The starting design is an antibody Fv set against a RelE/StbE family addiction module toxin from Bacteroides. All structures and outcomes here are computed, not measured.

Target: MAKQVIWSLVAKKQLKEAFQILKLKNGNNEVGEVLYVQLQNILHRISMNPFIGQTTEVENIRYIIPHPGYTLFYRHSLKKIEVVVLWDNRLKMGELKVIPKKE

Starting design: VH: QVQLVQSGAEVKKPGASVKVSCKASGYTFTSFYMHWVRQAPGQGLEWMGYINAKSGDTKYAQNFQDRVTMTRDTSISTAYMELSRLRSDDTAVYYCARGYGDSWPRSPLRYWGQGTTVTVSS VL: DIVMSQSPSSLSASVGDRVTITCKSSQSLFKKGYLNDFLAWYQQKPGKSPKLLIYWGSTRLSGVPDRFSGSGSGTDFTLTISSLQPEDFATYYCQQFYSGSTFGQGTKLEIK

Structure prediction before any mutation:
């Protein structure tokens, strides 16, 4: 049974920024379109099985890498999957904090 | 529009060196690795290595490590591959190719130059 | 280096046929945390640069006809052309991009 997928405000902003950066760097929309398709595909799979992602130090938050440049962090519950962060992997990993919105 | 334009054909004698250029346009040159691939007549594709256009860092295939030098000039968005101590079996078409994702060496090769024919003969 | 073994080395087929080309890597092309394997397929016609068809094992590049499909995982990969067209007669290469890059030796697909 597929869970509802929702995006945090932070993750929505990160997705928009990723598209703009990818377009600028590539000179076209090809990589951004691929990223979007891969995100849709992986979120569909996560909605069917929330445990396919790798664990983190934060309970109920997992990650998966749909594209080498980006890591998708999501929270899972009985009824929904929340995309909490879409992380640009070129940034320092030590600055990445996987922060649940409200726990 | 992404475009890679390579320098023209070269004829060289054994023992010489060749330097092939690849001028990039239509994208941010320093955001990608540039790869070099060659193809001898009637043969398959042979990866030679890559260069990070931003840092200048390189990785070479084992077969070329002692003879190839890859460089770039970011001011003119151009990558270079130099192969030294040429032999007749270095006769091939040499391609530059850019990856598909930004700043990642682990990439399929989306955009290819037109190829540069290098002929090594006595 | 990762060795890529491609088979067959050549293949004769007719327009409308279904063909498969296989590629085997000397080690797994899967990396923990990633969705897909680090494998691509290329088409090359005589006198032309290679064209990327499929990457991440099964992702078609925009504009590539859906008669081309990639499958497999780990070490064993397959390119399938479900109904050959005249323009599909070419040489096909697999590529690993897990560590550096390595191409298979190619499969020449000829008209019967």
């Amino acid at each position: 049974m597929a869970k509802q997928v929702i995006w945090s405000l932070v993750a929505k902003k990160q997705l928009k920024e990723a598209f703009q950066i990818l377009k600028l760097k590539n000179g076209n929309n090809e990589v951004g379109e691929v990223l979007y398709v891969q995100l849709q595909n992986i979120l569909h799979r996560i909605s069917m099985n929330p445990f396919i992602g790798q664990t983190t130090e934060v309970e109920n938050i997992r990650y998966i890498i749909p594209h080498p440049g980006y890591t998708l962090f999501y929270r899972h519950s009985l009824k929904k999957i929340e995309v909490v962060v879409l992380w640009d992997n070129r940034l320092k990993m030590g600055e990445l904090k996987v922060i649940p919105k409200k726990e | 529009q992404v475009q890679l334009v390579q320098s023209g054909a070269e004829v060289k004698k054994p023992g010489a060196s060749v330097k092939v250029s690849c001028k990039a346009s239509g994208y941010t040159f320093t955001s990608f690795y540039m790869h070099w691939v060659r193809q001898a007549p009637g043969q398959g594709l042979e990866w030679m290595g890559y260069i990070n256009a931003k840092s200048g860092d390189t990785k070479y295939a084992q077969n070329f490590q002692d003879r190839v030098t890859m460089t770039r000039d970011t001011s003119i968005s151009t990558a270079y591959m130099e192969l030294s101590r040429l032999r007749s079996d270095d006769t091939a078409v040499y391609y530059c190719a850019r990856g598909y994702g930004d700043s990642w060496p682990r990439s399929p090769l989306r955009y290819w130059g037109q190829g540069t024919t290098v002929t090594v003969s006595s | 280096d990762i060795v890529m073994s491609q088979s067959p080395s050549s293949l004769s087929a007719s327009v409308g046929d279904r063909v498969t080309i296989t590629c085997k890597s000397s080690q797994s092309l899967f990396k923990k945390g990633y969705l897909n394997d680090f494998l691509a397929w290329y088409q090359q016609k005589p006198g032309k640069s290679p064209k990327l068809l499929i990457y991440w094992g099964s992702t078609r590049l925009s504009g590539v006809p859906d008669r081309f499909s990639g499958s497999g995982s780990g070490t064993d990969f397959t390119l399938t052309i479900s109904s050959l067209q005249p323009e599909d007669f070419a040489t096909y290469y697999c590529q690993q991009f897990y560590s550096g890059s390595t191409f298979g030796q190619g499969t020449k697909l000829e008209i019967k």

Numbering runs sequentially along each chain, and binder residues are labelled heavy or light. The first heavy loop, CDR-H1, lies against target K25 and N26, while CDR-H3 forms salt bridges with target K25, E30 and R90 and covers V31, V34 and P68. The light chain's CDR-L1 makes backbone hydrogen bonds with target I65. Each candidate is built on the incumbent, the best design so far, and compared with it.

## Candidate 1

Heavy F32Y adds a hydroxyl to a ring resting on target K25 and N26. Should it be made, recognition of the target is predicted to deteriorate, so the starting design stays. No reliable pose emerges to show why.

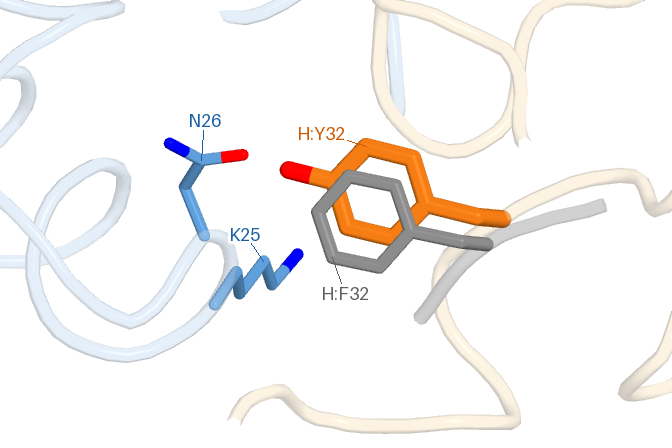
Heavy F32Y with target K25 and N26, the old side chain in gray, the new in orange and target residues in blue. The close-ups each come from a single predicted structure, whose polar contacts are dashed; the text goes by what most predictions agree on, which may be fewer bonds.

## Candidate 2

Heavy Y27Q + D102E replaces a tyrosine lying against target N26 and an aspartate paired with target K25 and R90. The entry for this pair is a predicted regression from the incumbent. The pose is uncertain, and neither substitution can be blamed alone. Both are dropped.

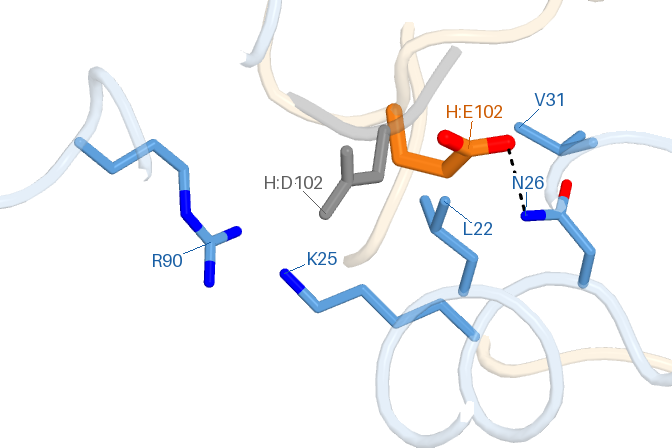
Heavy D102E with target L22, K25, N26, V31 and R90.

## Candidate 3

The binder is altered by heavy G101L, at a CDR-H3 glycine with no lasting target contact. Its modelled grip is thereby tightened, and this becomes the incumbent. The leucine settles against target H67 and P68, while heavy D102 and S103 gain contacts with target R90. It probably fills space that glycine leaves empty.

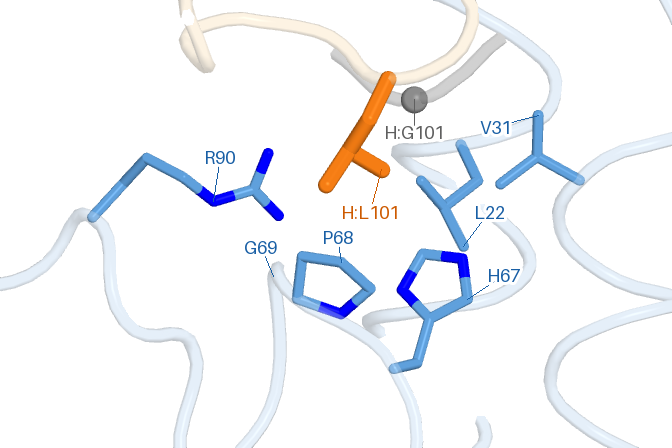
Heavy G101L with target residues including H67, P68 and R90.

## Candidate 4

Heavy S103G removes a side chain leaning on target R90. Placed in the incumbent, it seems inconsequential for predicted binding and is not kept. Glycine only grazes that arginine, suggesting the serine's contact is worth little.

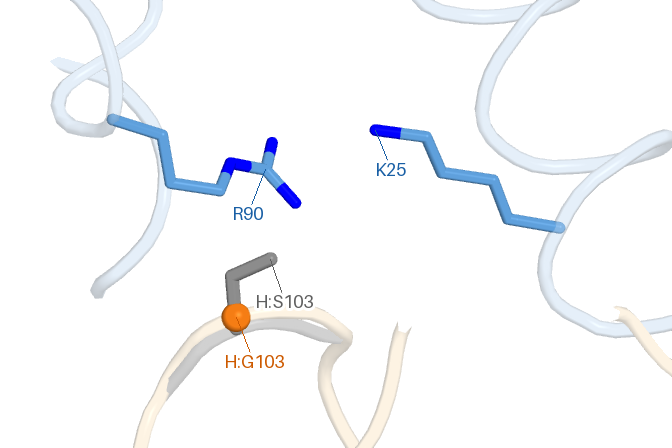
Heavy S103G with target K25 and R90.

## Candidate 5

Light K32L replaces a CDR-L1 lysine resting on target Q54. With it, computed binding comes out weaker than for the incumbent, and lysine stays. Leucine hardly reaches target Q54, and light L35 shifts, losing its backbone bond to target I65. The shorter, nonpolar side chain may seat the loop less well.

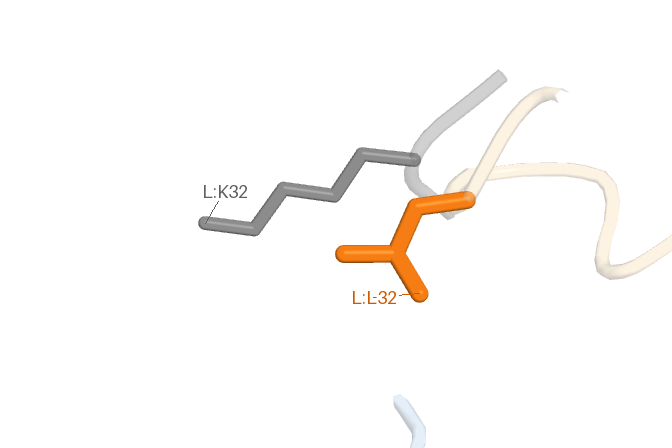
Light K32L, with the old binder laid onto the new pose.

## Candidate 6

Heavy Y100L replaces a CDR-H3 ring lying on target E30 and V31. Should it be made, recognition is predicted to improve greatly, so it is carried forward. Leucine touches target E30 and V34, heavy F32 reaches target V31, and heavy D102 hydrogen-bonds to target H67, although contacts with target R90 fall away. The smaller side chain plausibly lets the heavy loops fit the helix more closely.

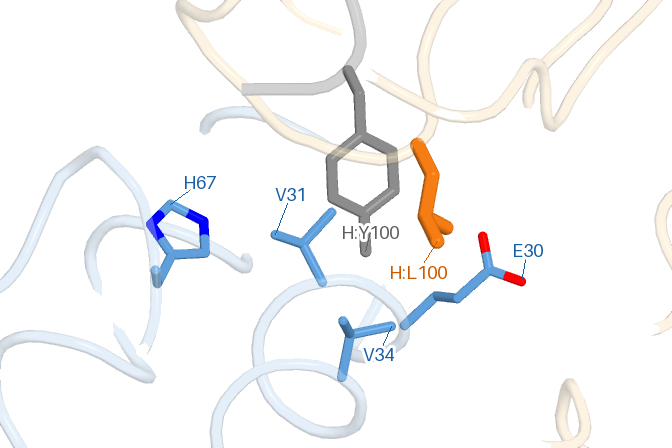
Heavy Y100L with target E30, V31, V34 and H67.

## Candidate 7

Heavy S103D + light G33A changes a serine now just brushing target K25 and R90, and a glycine whose backbone bonds to target I65. The entry is a predicted improvement on the incumbent, and both are kept. The aspartate forms a salt bridge with target K25, while the alanine preserves the backbone bond. The new charge pair is a plausible cause, but neither substitution is tested alone.

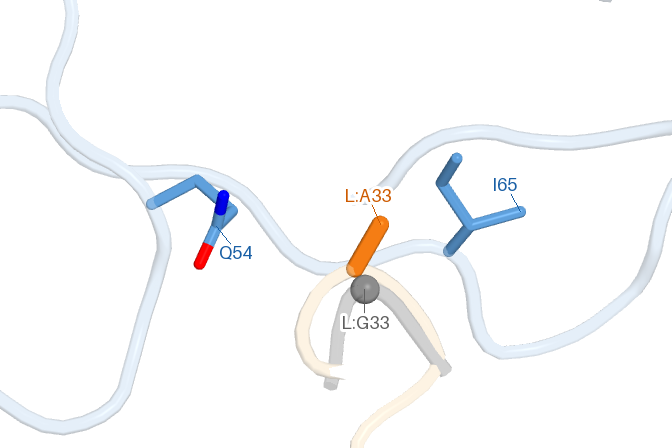
Light G33A with target Q54 and I65.

## Candidate 8

The binder is altered by heavy R98T + light T59R, where the original arginine hydrogen-bonds to target N26 and the threonine skims target V37 and N41. Its modelled grip is thereby loosened, and the incumbent stands. Light R59 lies along both residues and bonds to target Q38, but heavy T98 makes no stable contact and CDR-H1 rearranges its bonds. Losing the bond to target N26 may matter, though either substitution could be responsible.

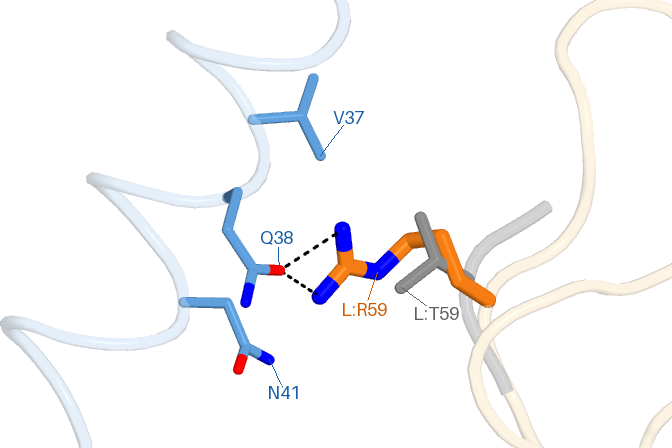
Light T59R with target V37, Q38 and N41.

## Candidate 9

Light K32F puts a ring in place of the lysine against target Q54. It seems unfavorable to predicted binding and is discarded. Phenylalanine makes only glancing contact with target Q54 and I64. Together with the leucine result, this suggests a preference for a flexible, polar side chain.

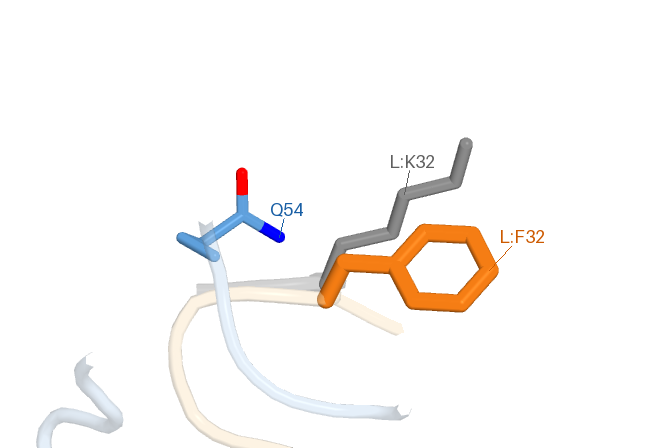
Light K32F with target Q54.

## Candidate 10

Heavy D102V + W104Y replaces the aspartate bonded to target K25 and H67 and the tryptophan on target P68. With both, computed binding comes out about equal to the incumbent, which stays. Valine nestles among target L22, K25 and V31, and tyrosine still covers target P68. Nonpolar packing may offset the lost polar bonds, though the two substitutions could also mask each other.

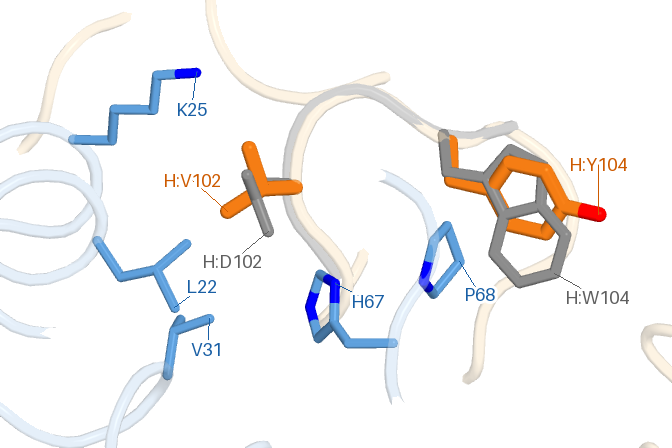
Heavy D102V + W104Y with target L22, K25, V31, H67 and P68.

## Candidate 11

Light W56Q replaces a CDR-L2 tryptophan now lying against target Q38. Should it be made, recognition is expected to deteriorate, so tryptophan stays. Glutamine keeps that contact and adds a hydrogen bond, but heavy L101 comes off target P68. The large ring may support neighboring packing.

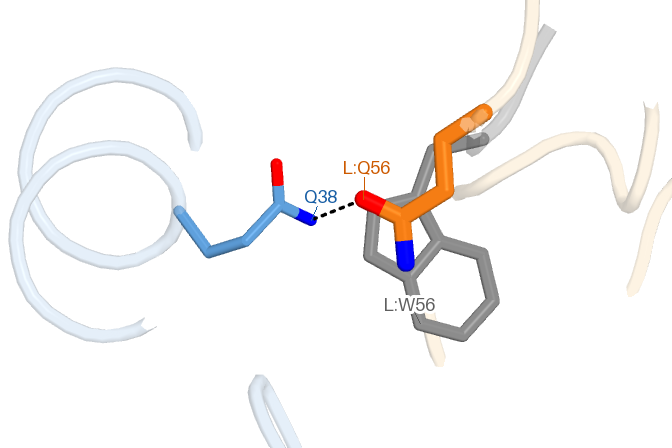
Light W56Q with target Q38.

## Candidate 12

Heavy F32M replaces the ring spanning target K25, N26 and V31. The entry is a predicted regression, not carried forward. Methionine only brushes target N26, and heavy D102 loses its bond to target H67. A flexible chain apparently fills this site less well than a flat ring.

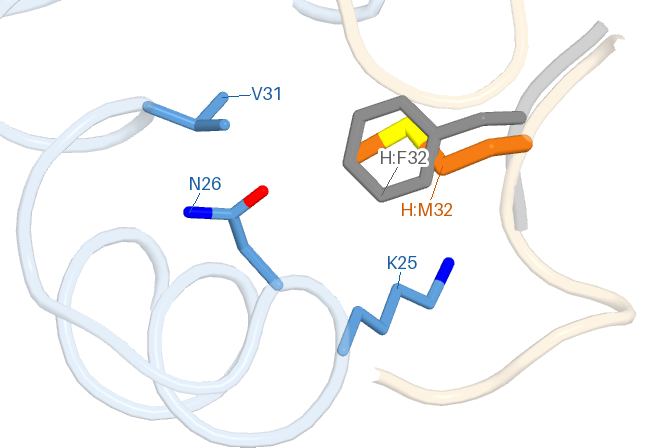
Heavy F32M with target K25, N26 and V31.

## Candidate 13

The binder is altered by light Y34W + W56H, at rings touching target I65 and Q38 respectively. Its predicted grip is thereby loosened, and neither is kept. Light W34 spreads across target I65, H67 and P68, while light H56 scarcely meets target Q38. Lost bulk at light 56 would fit the glutamine result, but the effects are not separated.

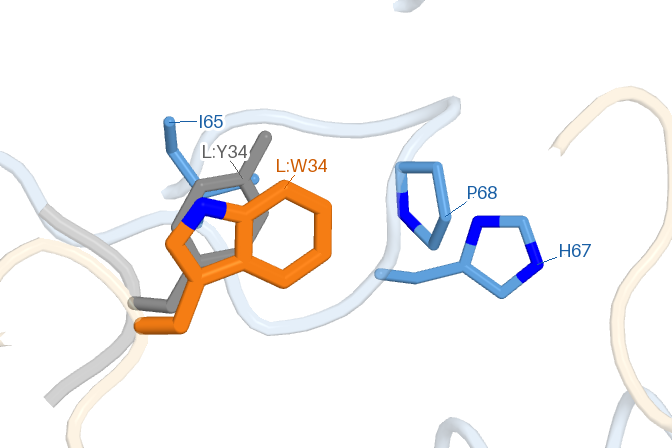
Light Y34W with target I65, H67 and P68.

## Candidate 14

Heavy L101T replaces the leucine resting on target P68. In the incumbent it seems unfavorable to computed binding, and leucine remains. Threonine touches target H67 instead. Like glycine, it is probably too short to cover the proline.

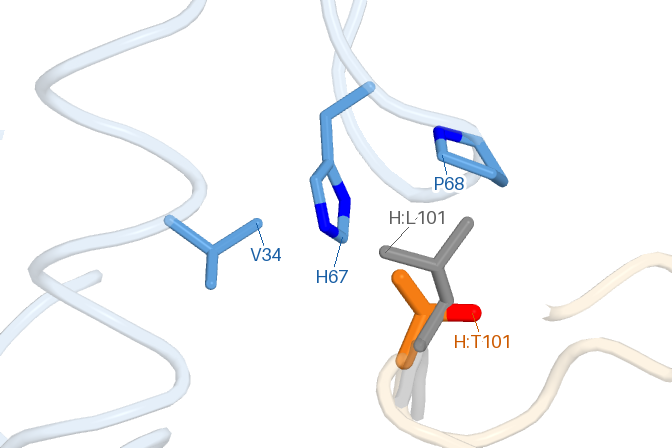
Heavy L101T with target V34, H67 and P68.

## Candidate 15

Heavy F32Y recurs, now with the phenylalanine touching target V31 as well as K25 and N26. With it, predicted binding comes out weaker than for the incumbent, which stands. Tyrosine hydrogen-bonds to target N26 but gives up V31. Having fared worse in both backgrounds, the hydroxyl seems poorly accommodated here.

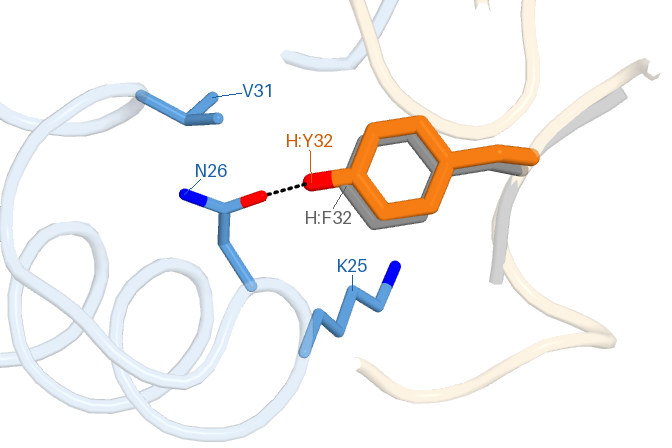
Heavy F32Y with target K25, N26 and V31.

## Candidate 16

Light T59Y enlarges a CDR-L2 residue that only skims target V37 and N41. Should it be made, recognition is predicted to deteriorate, so threonine stays. Tyrosine lies across target V37, Q38 and N41 and hydrogen-bonds to the latter two. These gains do not explain the result, although heavy L101 leaving target P68 may contribute.

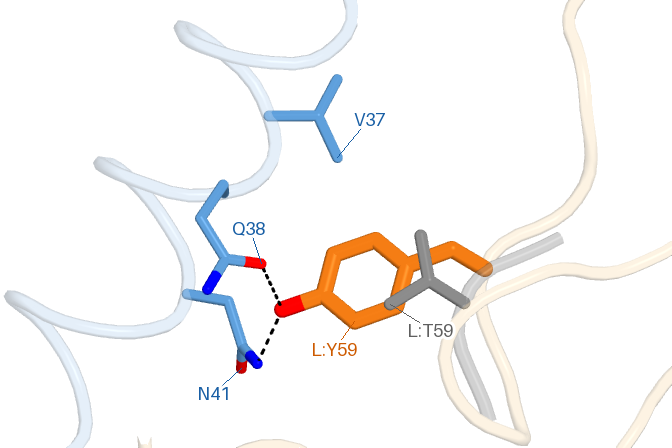
Light T59Y with target V37, Q38 and N41.

## The resulting design

The best design carries heavy Y100L + G101L + S103D and light G33A. It is predicted to bind far better than the start, with a confidently modelled interface.

Final design: VH: QVQLVQSGAEVKKPGASVKVSCKASGYTFTSFYMHWVRQAPGQGLEWMGYINAKSGDTKYAQNFQDRVTMTRDTSISTAYMELSRLRSDDTAVYYCARGLLDDWPRSPLRYWGQGTTVTVSS VL: DIVMSQSPSSLSASVGDRVTITCKSSQSLFKKAYLNDFLAWYQQKPGKSPKLLIYWGSTRLSGVPDRFSGSGSGTDFTLTISSLQPEDFATYYCQQFYSGSTFGQGTKLEIK

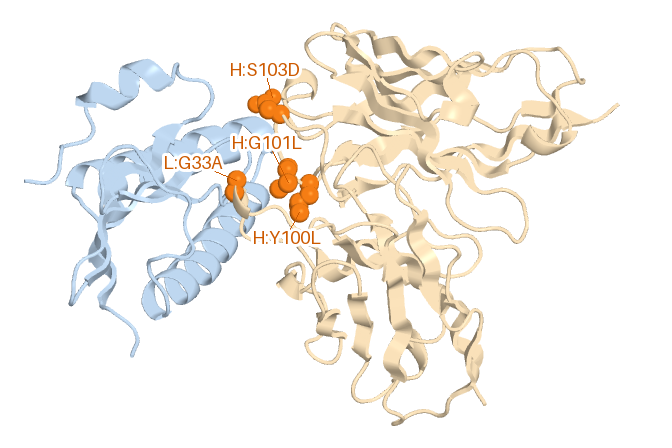
The whole final complex, with the target in pale blue, the binder in pale orange and side chains that differ from the start as orange spheres.

The predictions favor a nonpolar center, with leucines at heavy 100 and 101 against target V34 and P68, and phenylalanine at heavy 32 against target K25, N26 and V31. Polar contacts surround it: heavy D102 and D103 pair with target K25, heavy R110 with target E30, and heavy R98 bonds to target N26. There is some latitude, since valine at heavy 102 with tyrosine at heavy 104 does about as well.

On the light chain, they favor lysine at 32 beside target Q54 and tryptophan at 56 on target Q38, with the small residue at light 33 keeping its backbone bond to target I65.

They disfavor leucine or phenylalanine at light 32, tyrosine or methionine at heavy 32, and smaller residues at heavy 101 or light 56. Both candidates with a larger residue at light 59 also fare worse, though only tyrosine is tested alone. Extra hydrogen bonds do not appear to pay when they come at the cost of packing on target V31 or P68.